Interviewer: The target is a HEAT repeat domain-containing protein from Burkholderiales: MPRTTSEIAHDIANFEPPEDGNWRHLDSLLDELWRAGSPEQAMPEMLSVFERYPEEDGYGVMWTIVHGLESLPNYQPELLRSLARQPSELGITMVGRILNAGTTEIGGVSLLQTLHDLANTAASSYLREEALRVASRPR

The starting minibinder is: RRRYREKDELYTRLLARGAELGLDIQLVYQAYHHFARRYIAENGGDKIVFDIEKDVEEILEIVRELAEEARQ

Predicted structure:
């Protein structure tokens, strides 16, 4: 019996990897989300995974989130909101990818300024260094 | 971090090929995801080593399968 987008999004928002590193359940939730047909409604929930595990890659499953978000229209404002809630390495990486594609602003907000603000204010020194590295990359 | 660079390269190459063929990006993403899930189901673990050209062609075949199902 197919579940609603809201039900699937709830499970994504509450996903915790088991100790054995079985991120494959999250991968299954993402597949179910896309099959439900309205994955754009769950962008905050997908981004919450980056926020809860900001220095993890989920054994490749979080890259499935990156690719999924990038396949959807209007993901960029949600990405900035996510970074304002809680900085994350993959969120910073995605800003770098947007800059590499030639986009400098989202909704009037400078992406380089966003990265510099993160480089000065993020609680994690690892994330501050990553934000600076991405902001400083030649383009 | 290095072990996922090839996964992103595969997806990037796939998107370029999909654009050349005029394919719907959502269908391409779904096929990409099916490929990854099928590999895990068959092999018990994530694919780490990629033959990019061969893997792109396999994913494009999945695109065709999904497109056929959608028309039904």
């Amino acid at each position: 019996m197919p579940r609603t987008t809201s039900e699937i999004a709830h499970d994504i928002a509450n996903f915790e990897p088991p100790e054995d590193g079985n991120w494959r359940h999250l991968d299954s939730l993402l597949d179910e989300l896309w099959r439900a047909g309205s994955p754009e409604q769950a962008m905050p929930e997908m981004l919450s995974v980056f926020e809860r595990y900001p220095e993890e890659d989920g054994y490749g499953v979080m890259w499935t989130i990156v690719h999924g978000l990038e396949s959807l229209p209007n993901y960029q404002p949600e990405l900035l909101r996510s970074l304002a809630r809680q900085p994350s390495e993959l969120g910073i990486t995605m800003v770098g990818r947007i800059l590499n594609a030639g986009t400098t602003e989202i909704g009037g907000v400078s992406l380089l300024q966003t990265l510099h603000d993160l480089a000065n204010t993020a609680a994690s020194s690892y994330l501050r260094e990553e934000a600076l590295r991405v902001a400083s990359r030649p383009r | 971090r290095r072990r996922y660079r090839e996964k992103d390269e595969l997806y990037t190459r796939l998107l370029a090929r999909g654009a050349e063929l005029g394919l719907d990006i959502q269908l391409v993403y779904q096929a990409y995801h099916h490929f990854a899930r099928r590999y895990i189901a068959e092999n018990g673990g994530d694919k780490i080593v990629f033959d990019i050209e061969k893997d792109v062609e396999e994913i494009l075949e999945i695109v065709r399968e999904l497109a056929e199902e959608a028309r039904q």

Designer: All structures and binding effects here are predictions, so they may be mistaken.

Interviewer: What does Q30→L, in the binder's second helix, do?

Designer: It comes out about level in the prediction, so the start stays. Glutamine rests against the target's W34, while leucine lies against its D31 and R35, apparently an even trade.

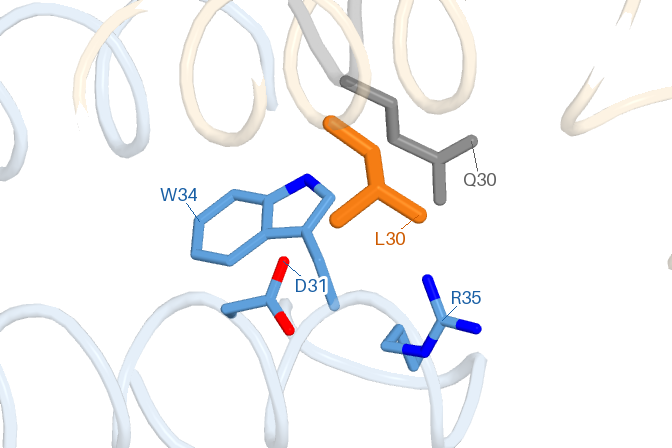
Q30→L, with the old side chain gray, the new one orange, and target residues D31, W34 and R35 blue. Each close-up shows one of several predicted models, with close polar atoms joined by dashes; only those that persist from model to model count as bonds in the text.

Interviewer: And D8→Q, in the first helix?

Designer: The calculation strongly disfavors it. Aspartate touches the target's W63, hydrogen-bonds to H67 and forms a salt bridge with R97. The variant cannot be placed reliably, but losing the negative charge is a plausible cause.

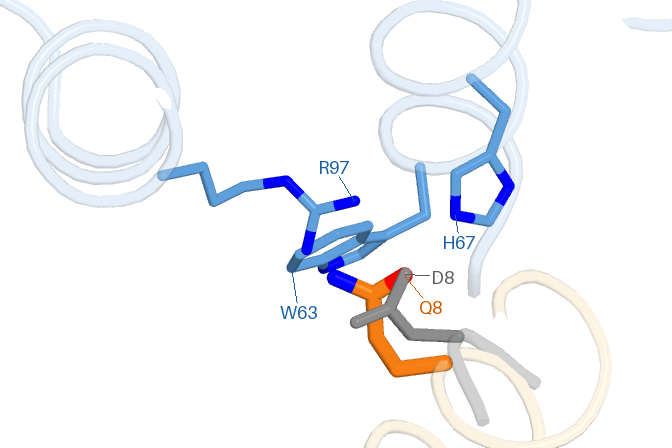
D8→Q laid onto the earlier design's pose, with target W63, H67 and R97.

Interviewer: Next door, K7→A?

Designer: That comes out behind. Lysine hydrogen-bonds to the target's T64 and the backbone of G60. Alanine's methyl group can do neither, which may explain the setback, though the variant's pose is uncertain.

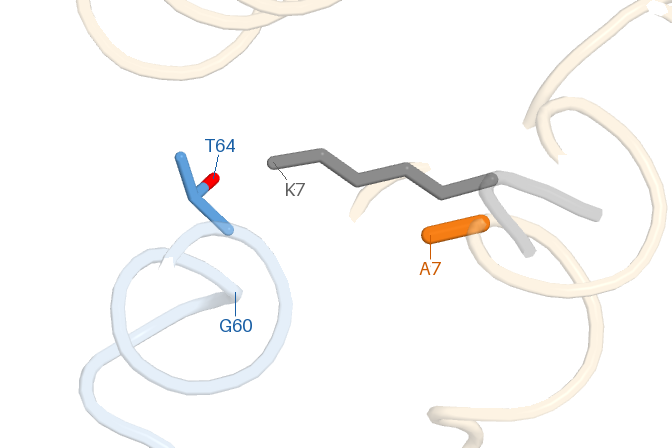
K7→A with target G60 and T64.

Interviewer: What about Y4→R, in the binder's opening loop?

Designer: It is disfavored. Tyrosine lies against the target's D57, Y59, G60 and W63 and hydrogen-bonds to the G60 backbone. A flat ring may suit that surface better than flexible arginine, for which no dependable pose emerges.

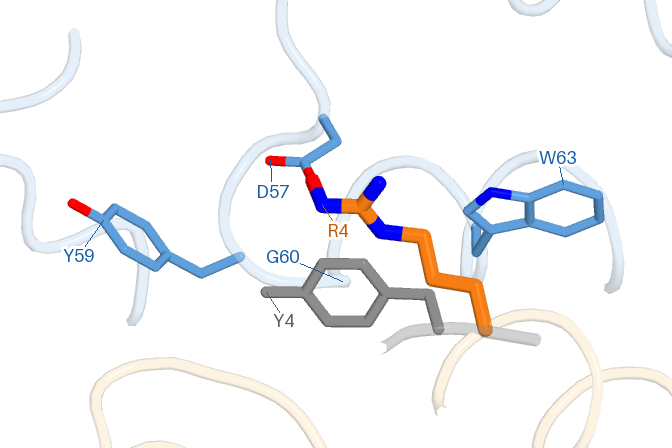
Y4→R with target D57, Y59, G60 and W63.

Interviewer: How does Q26→H fare in the second helix?

Designer: It falls far behind in the prediction. Glutamine hydrogen-bonds to the target's W34 and to both the side chain and backbone of S71. Histidine holds its polar atoms in a rigid ring, but without a reliable pose, the cause is unclear.

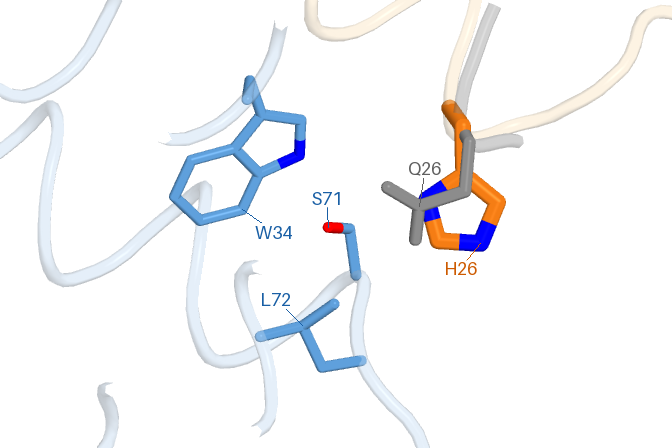
Q26→H with target W34, S71 and L72.

Interviewer: Further along that helix, A36→L?

Designer: The calculation strongly favors it, making this the best design so far. Alanine has no steady target contact, and leucine only grazes the target's T64. The binder's Q26, H33 and R37 even lose hydrogen bonds. Leucine might fill space or steady the helix, but the contacts don't explain so large a gain.

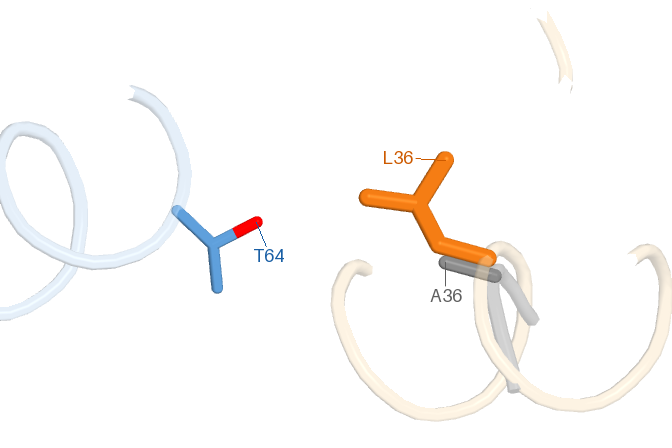
A36→L with target T64.

Interviewer: With that carried forward, what does H33→F do?

Designer: It comes out far behind. This second-helix histidine hydrogen-bonds to the target's D27 and nestles among D27, L30, D31 and T64. Phenylalanine's larger ring may fit poorly there, although its placement is uncertain.

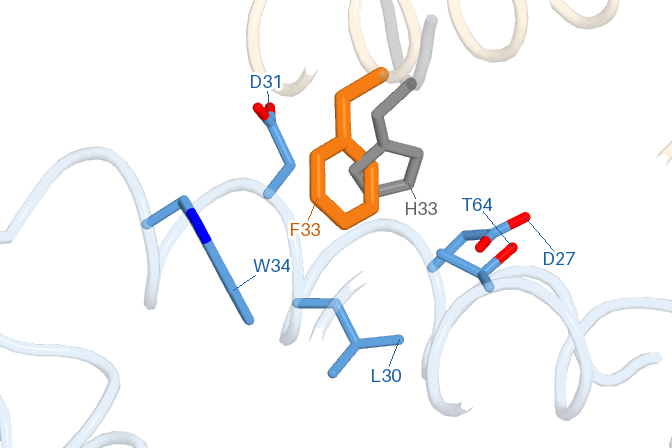
H33→F with target D27, L30, D31, W34 and T64.

Interviewer: And Q26→H, now that the binder has L36?

Designer: Again it is heavily disfavored, with no trustworthy pose. Here glutamine hydrogen-bonds only to the target's W34, so losing bonds to the target's S71 cannot account for both results.

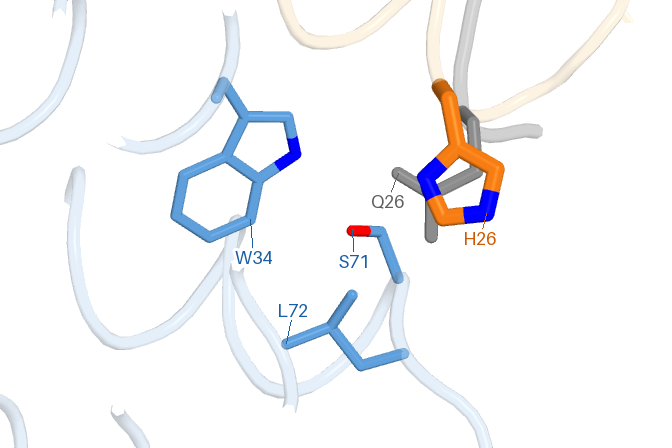
Q26→H with target residues W34, S71 and L72.

Interviewer: What happens with R37→A, also in the second helix?

Designer: The prediction puts it far behind. Arginine forms a salt bridge with the target's D27 and touches S28 and D31, whereas alanine just brushes D27. This acidic patch seems to reward a long, positive side chain.

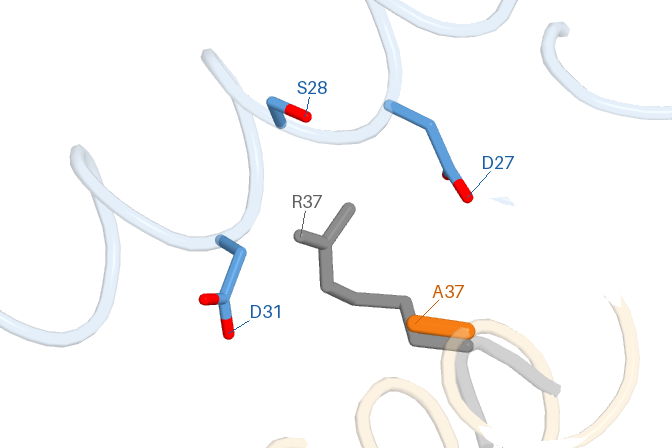
R37→A with target D27, S28 and D31.

Interviewer: Back in the first helix, K7→R?

Designer: It comes out ahead and joins L36 in the best design so far. Lysine's one contact at this step is a hydrogen bond to the target's G60 backbone. Arginine forms a salt bridge with the target's D27, hydrogen-bonds to T64 and touches G60 and V61, so its reach and broad charged tip probably help.

Elsewhere, binder R1 gains a salt bridge with target E55, and binder R3 engages target E89 and Y126. Binder H33 loses contact with target D27, as does binder Y32 with target H67.

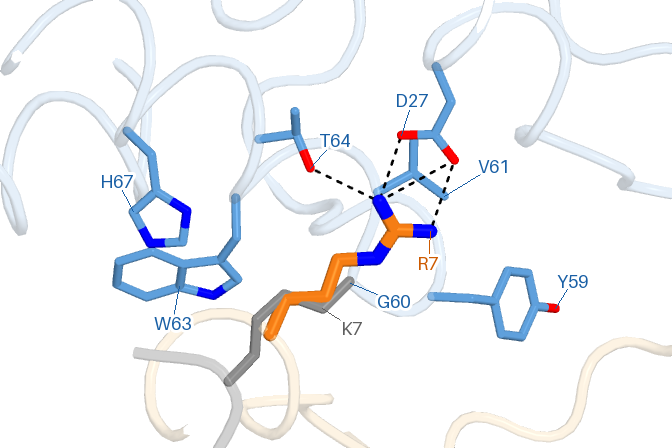
K7→R with target D27, Y59, G60, V61, W63, T64 and H67.

Interviewer: One helical turn on, Y11→Q?

Designer: That replacement is strongly disfavored. Tyrosine leans against the target's H67, and glutamine probably cannot match the ring's broad surface. The variant's own pose is unresolved.

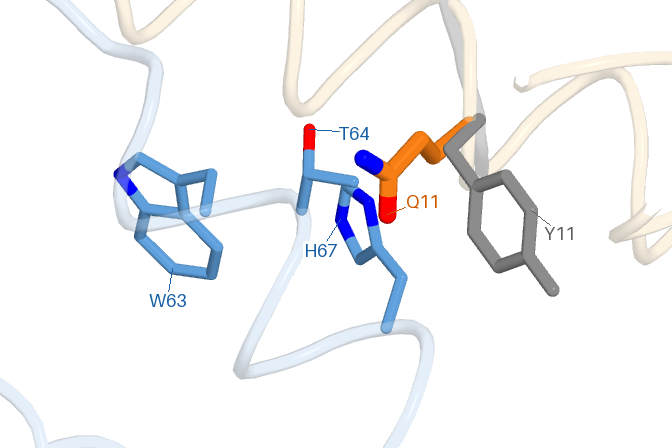
Y11→Q laid onto the earlier design's pose, with target W63, T64 and H67.

Interviewer: How about R3→Y, in the opening loop?

Designer: It lands far behind. Arginine forms a salt bridge with the target's E89, touches D57, and hydrogen-bonds to Y126 and the E55 backbone. Tyrosine holds no steady contact, and the pose shifts, with binder Y4 leaving target D57 for D27 and G60. The positive charge likely anchors this loop.

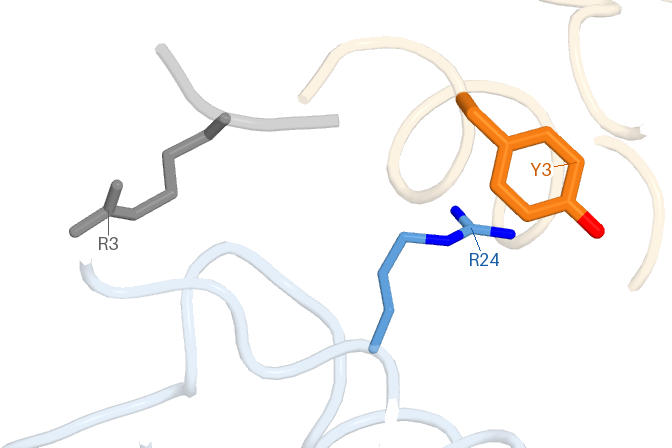
R3→Y, with the old binder laid onto the new pose and target R24 drawn.

Interviewer: And G45→W, in the loop after the second helix?

Designer: The calculation has no real preference, so glycine stays. Its backbone hydrogen-bonds to the target's R24, while tryptophan lies against R24, Y59 and V61. The binder's R1 and R3 lose their salt bridges, which may cancel the benefit of the added surface.

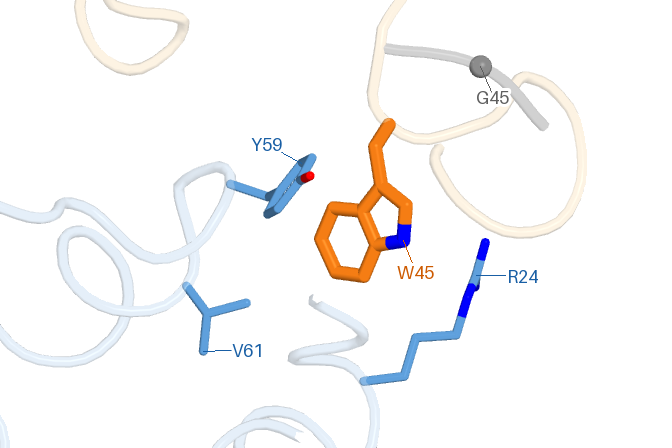
G45→W, with the old binder laid onto the new pose and target R24, Y59 and V61 drawn.

Interviewer: At the binder's N-terminus, R1→Y?

Designer: It is disfavored by a wide margin. Arginine pairs with the target's E55 and touches Y126, but tyrosine finds no lasting partner. New contacts along the binder's second helix don't compensate, suggesting that charge matters here too.

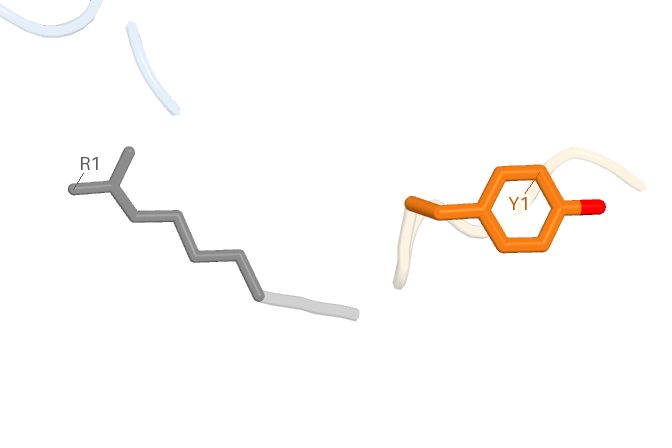
R1→Y, with the old binder laid onto the new pose and no target residue close enough to draw.

Interviewer: What does Q26→Y do?

Designer: It comes out roughly even and is not kept. Glutamine's hydrogen bonds to the target's W34 and S71 give way to ring contacts with W34, P39 and L72. Those bonds therefore look replaceable, and bulk alone cannot explain histidine's results.

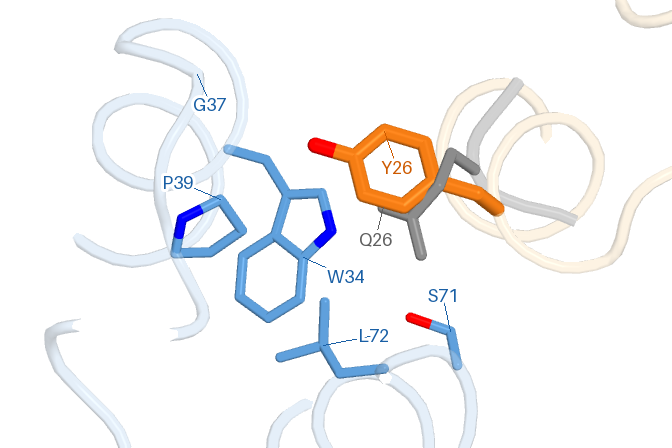
Q26→Y with target W34, G37, P39, S71 and L72.

Interviewer: And H33→L?

Designer: The calculation favors it, and it becomes the best design so far. Histidine by now only touches the target's L30 and D31. Leucine keeps both contacts and reaches W34, so a compact nonpolar side chain seems to suit this spot. Binder Q30 also meets target W34, and binder Y29 gains a hydrogen bond to the target's G68 backbone.

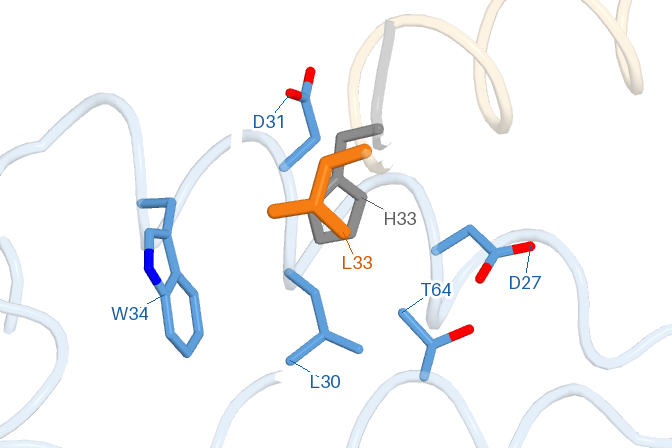
H33→L with target D27, L30, D31, W34 and T64.

Interviewer: From there, how does D8→G fare?

Designer: It drops far behind in the prediction. Glycine keeps none of aspartate's contacts with the target's W63, H67 and R97, and binder R3 loses its hold on target E55, D57 and E89. Like glutamine, glycine removes the charge, and it may also loosen the helix.

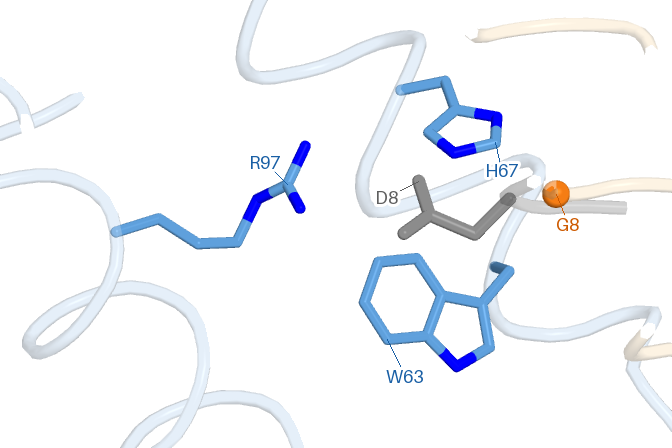
D8→G with target W63, H67 and R97.

Interviewer: What about L33→Y?

Designer: It is strongly disfavored. Tyrosine hydrogen-bonds to the target's D27 backbone and touches D27, D31 and T64, but gives up leucine's contacts with L30 and W34. The contacts recently gained by the binder's Y29 and Q30 also vanish. Together with phenylalanine, this suggests that large rings fit badly here.

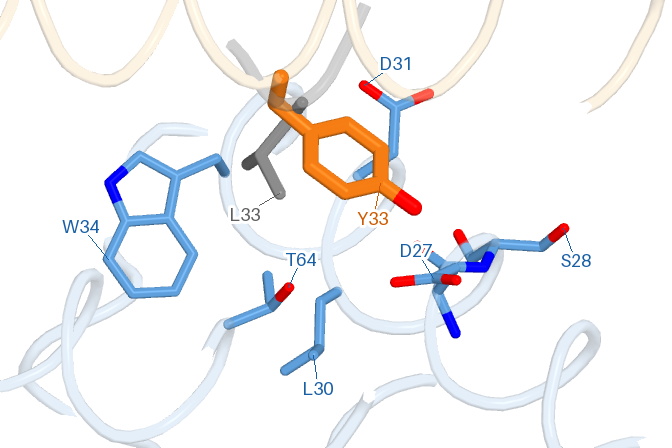
L33→Y with target D27, S28, L30, D31, W34 and T64.

Interviewer: Which design is best overall?

Designer: The one carrying A36→L, K7→R and H33→L, which comes out far ahead of the start and has a confidently predicted interface: RRRYRERDELYTRLLARGAELGLDIQLVYQAYLHFLRRYIAENGGDKIVFDIEKDVEEILEIVRELAEEARQ

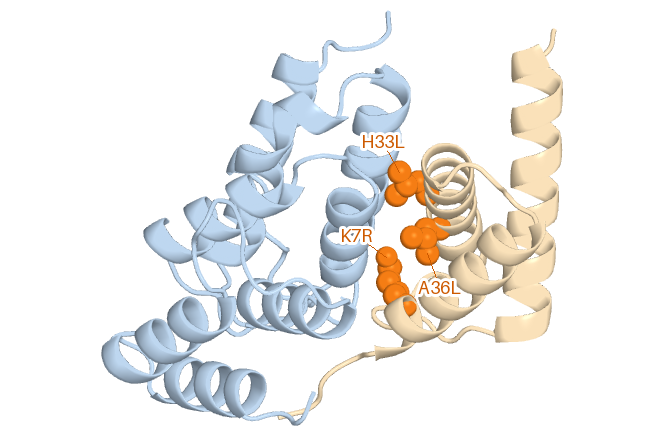
The whole final complex, with the target pale blue, the binder pale orange and side chains that differ from the start as orange spheres.

Interviewer: So what does this target want from a binder?

Designer: The predictions favor complementary charges. Binder arginines at 1, 3, 7 and 37 meet the target's E55, E89, D27 and D31 respectively, while binder D8 pairs with target R97.

They also favor close-fitting side chains on the binder: tyrosine at 4 and 11, against target Y59 and H67, and leucine at 33, against target L30 and W34. Leucine at 36 is strongly favored for less clear reasons. Position 26 accepts glutamine or tyrosine. Binder Y29 sits against target W34, T64, H67 and G68, though no replacement tests it.

The calculations argue against removing those charges, replacing the tyrosines at 4 and 11 with flexible polar residues, or placing histidine at 26 or a large aromatic ring at 33.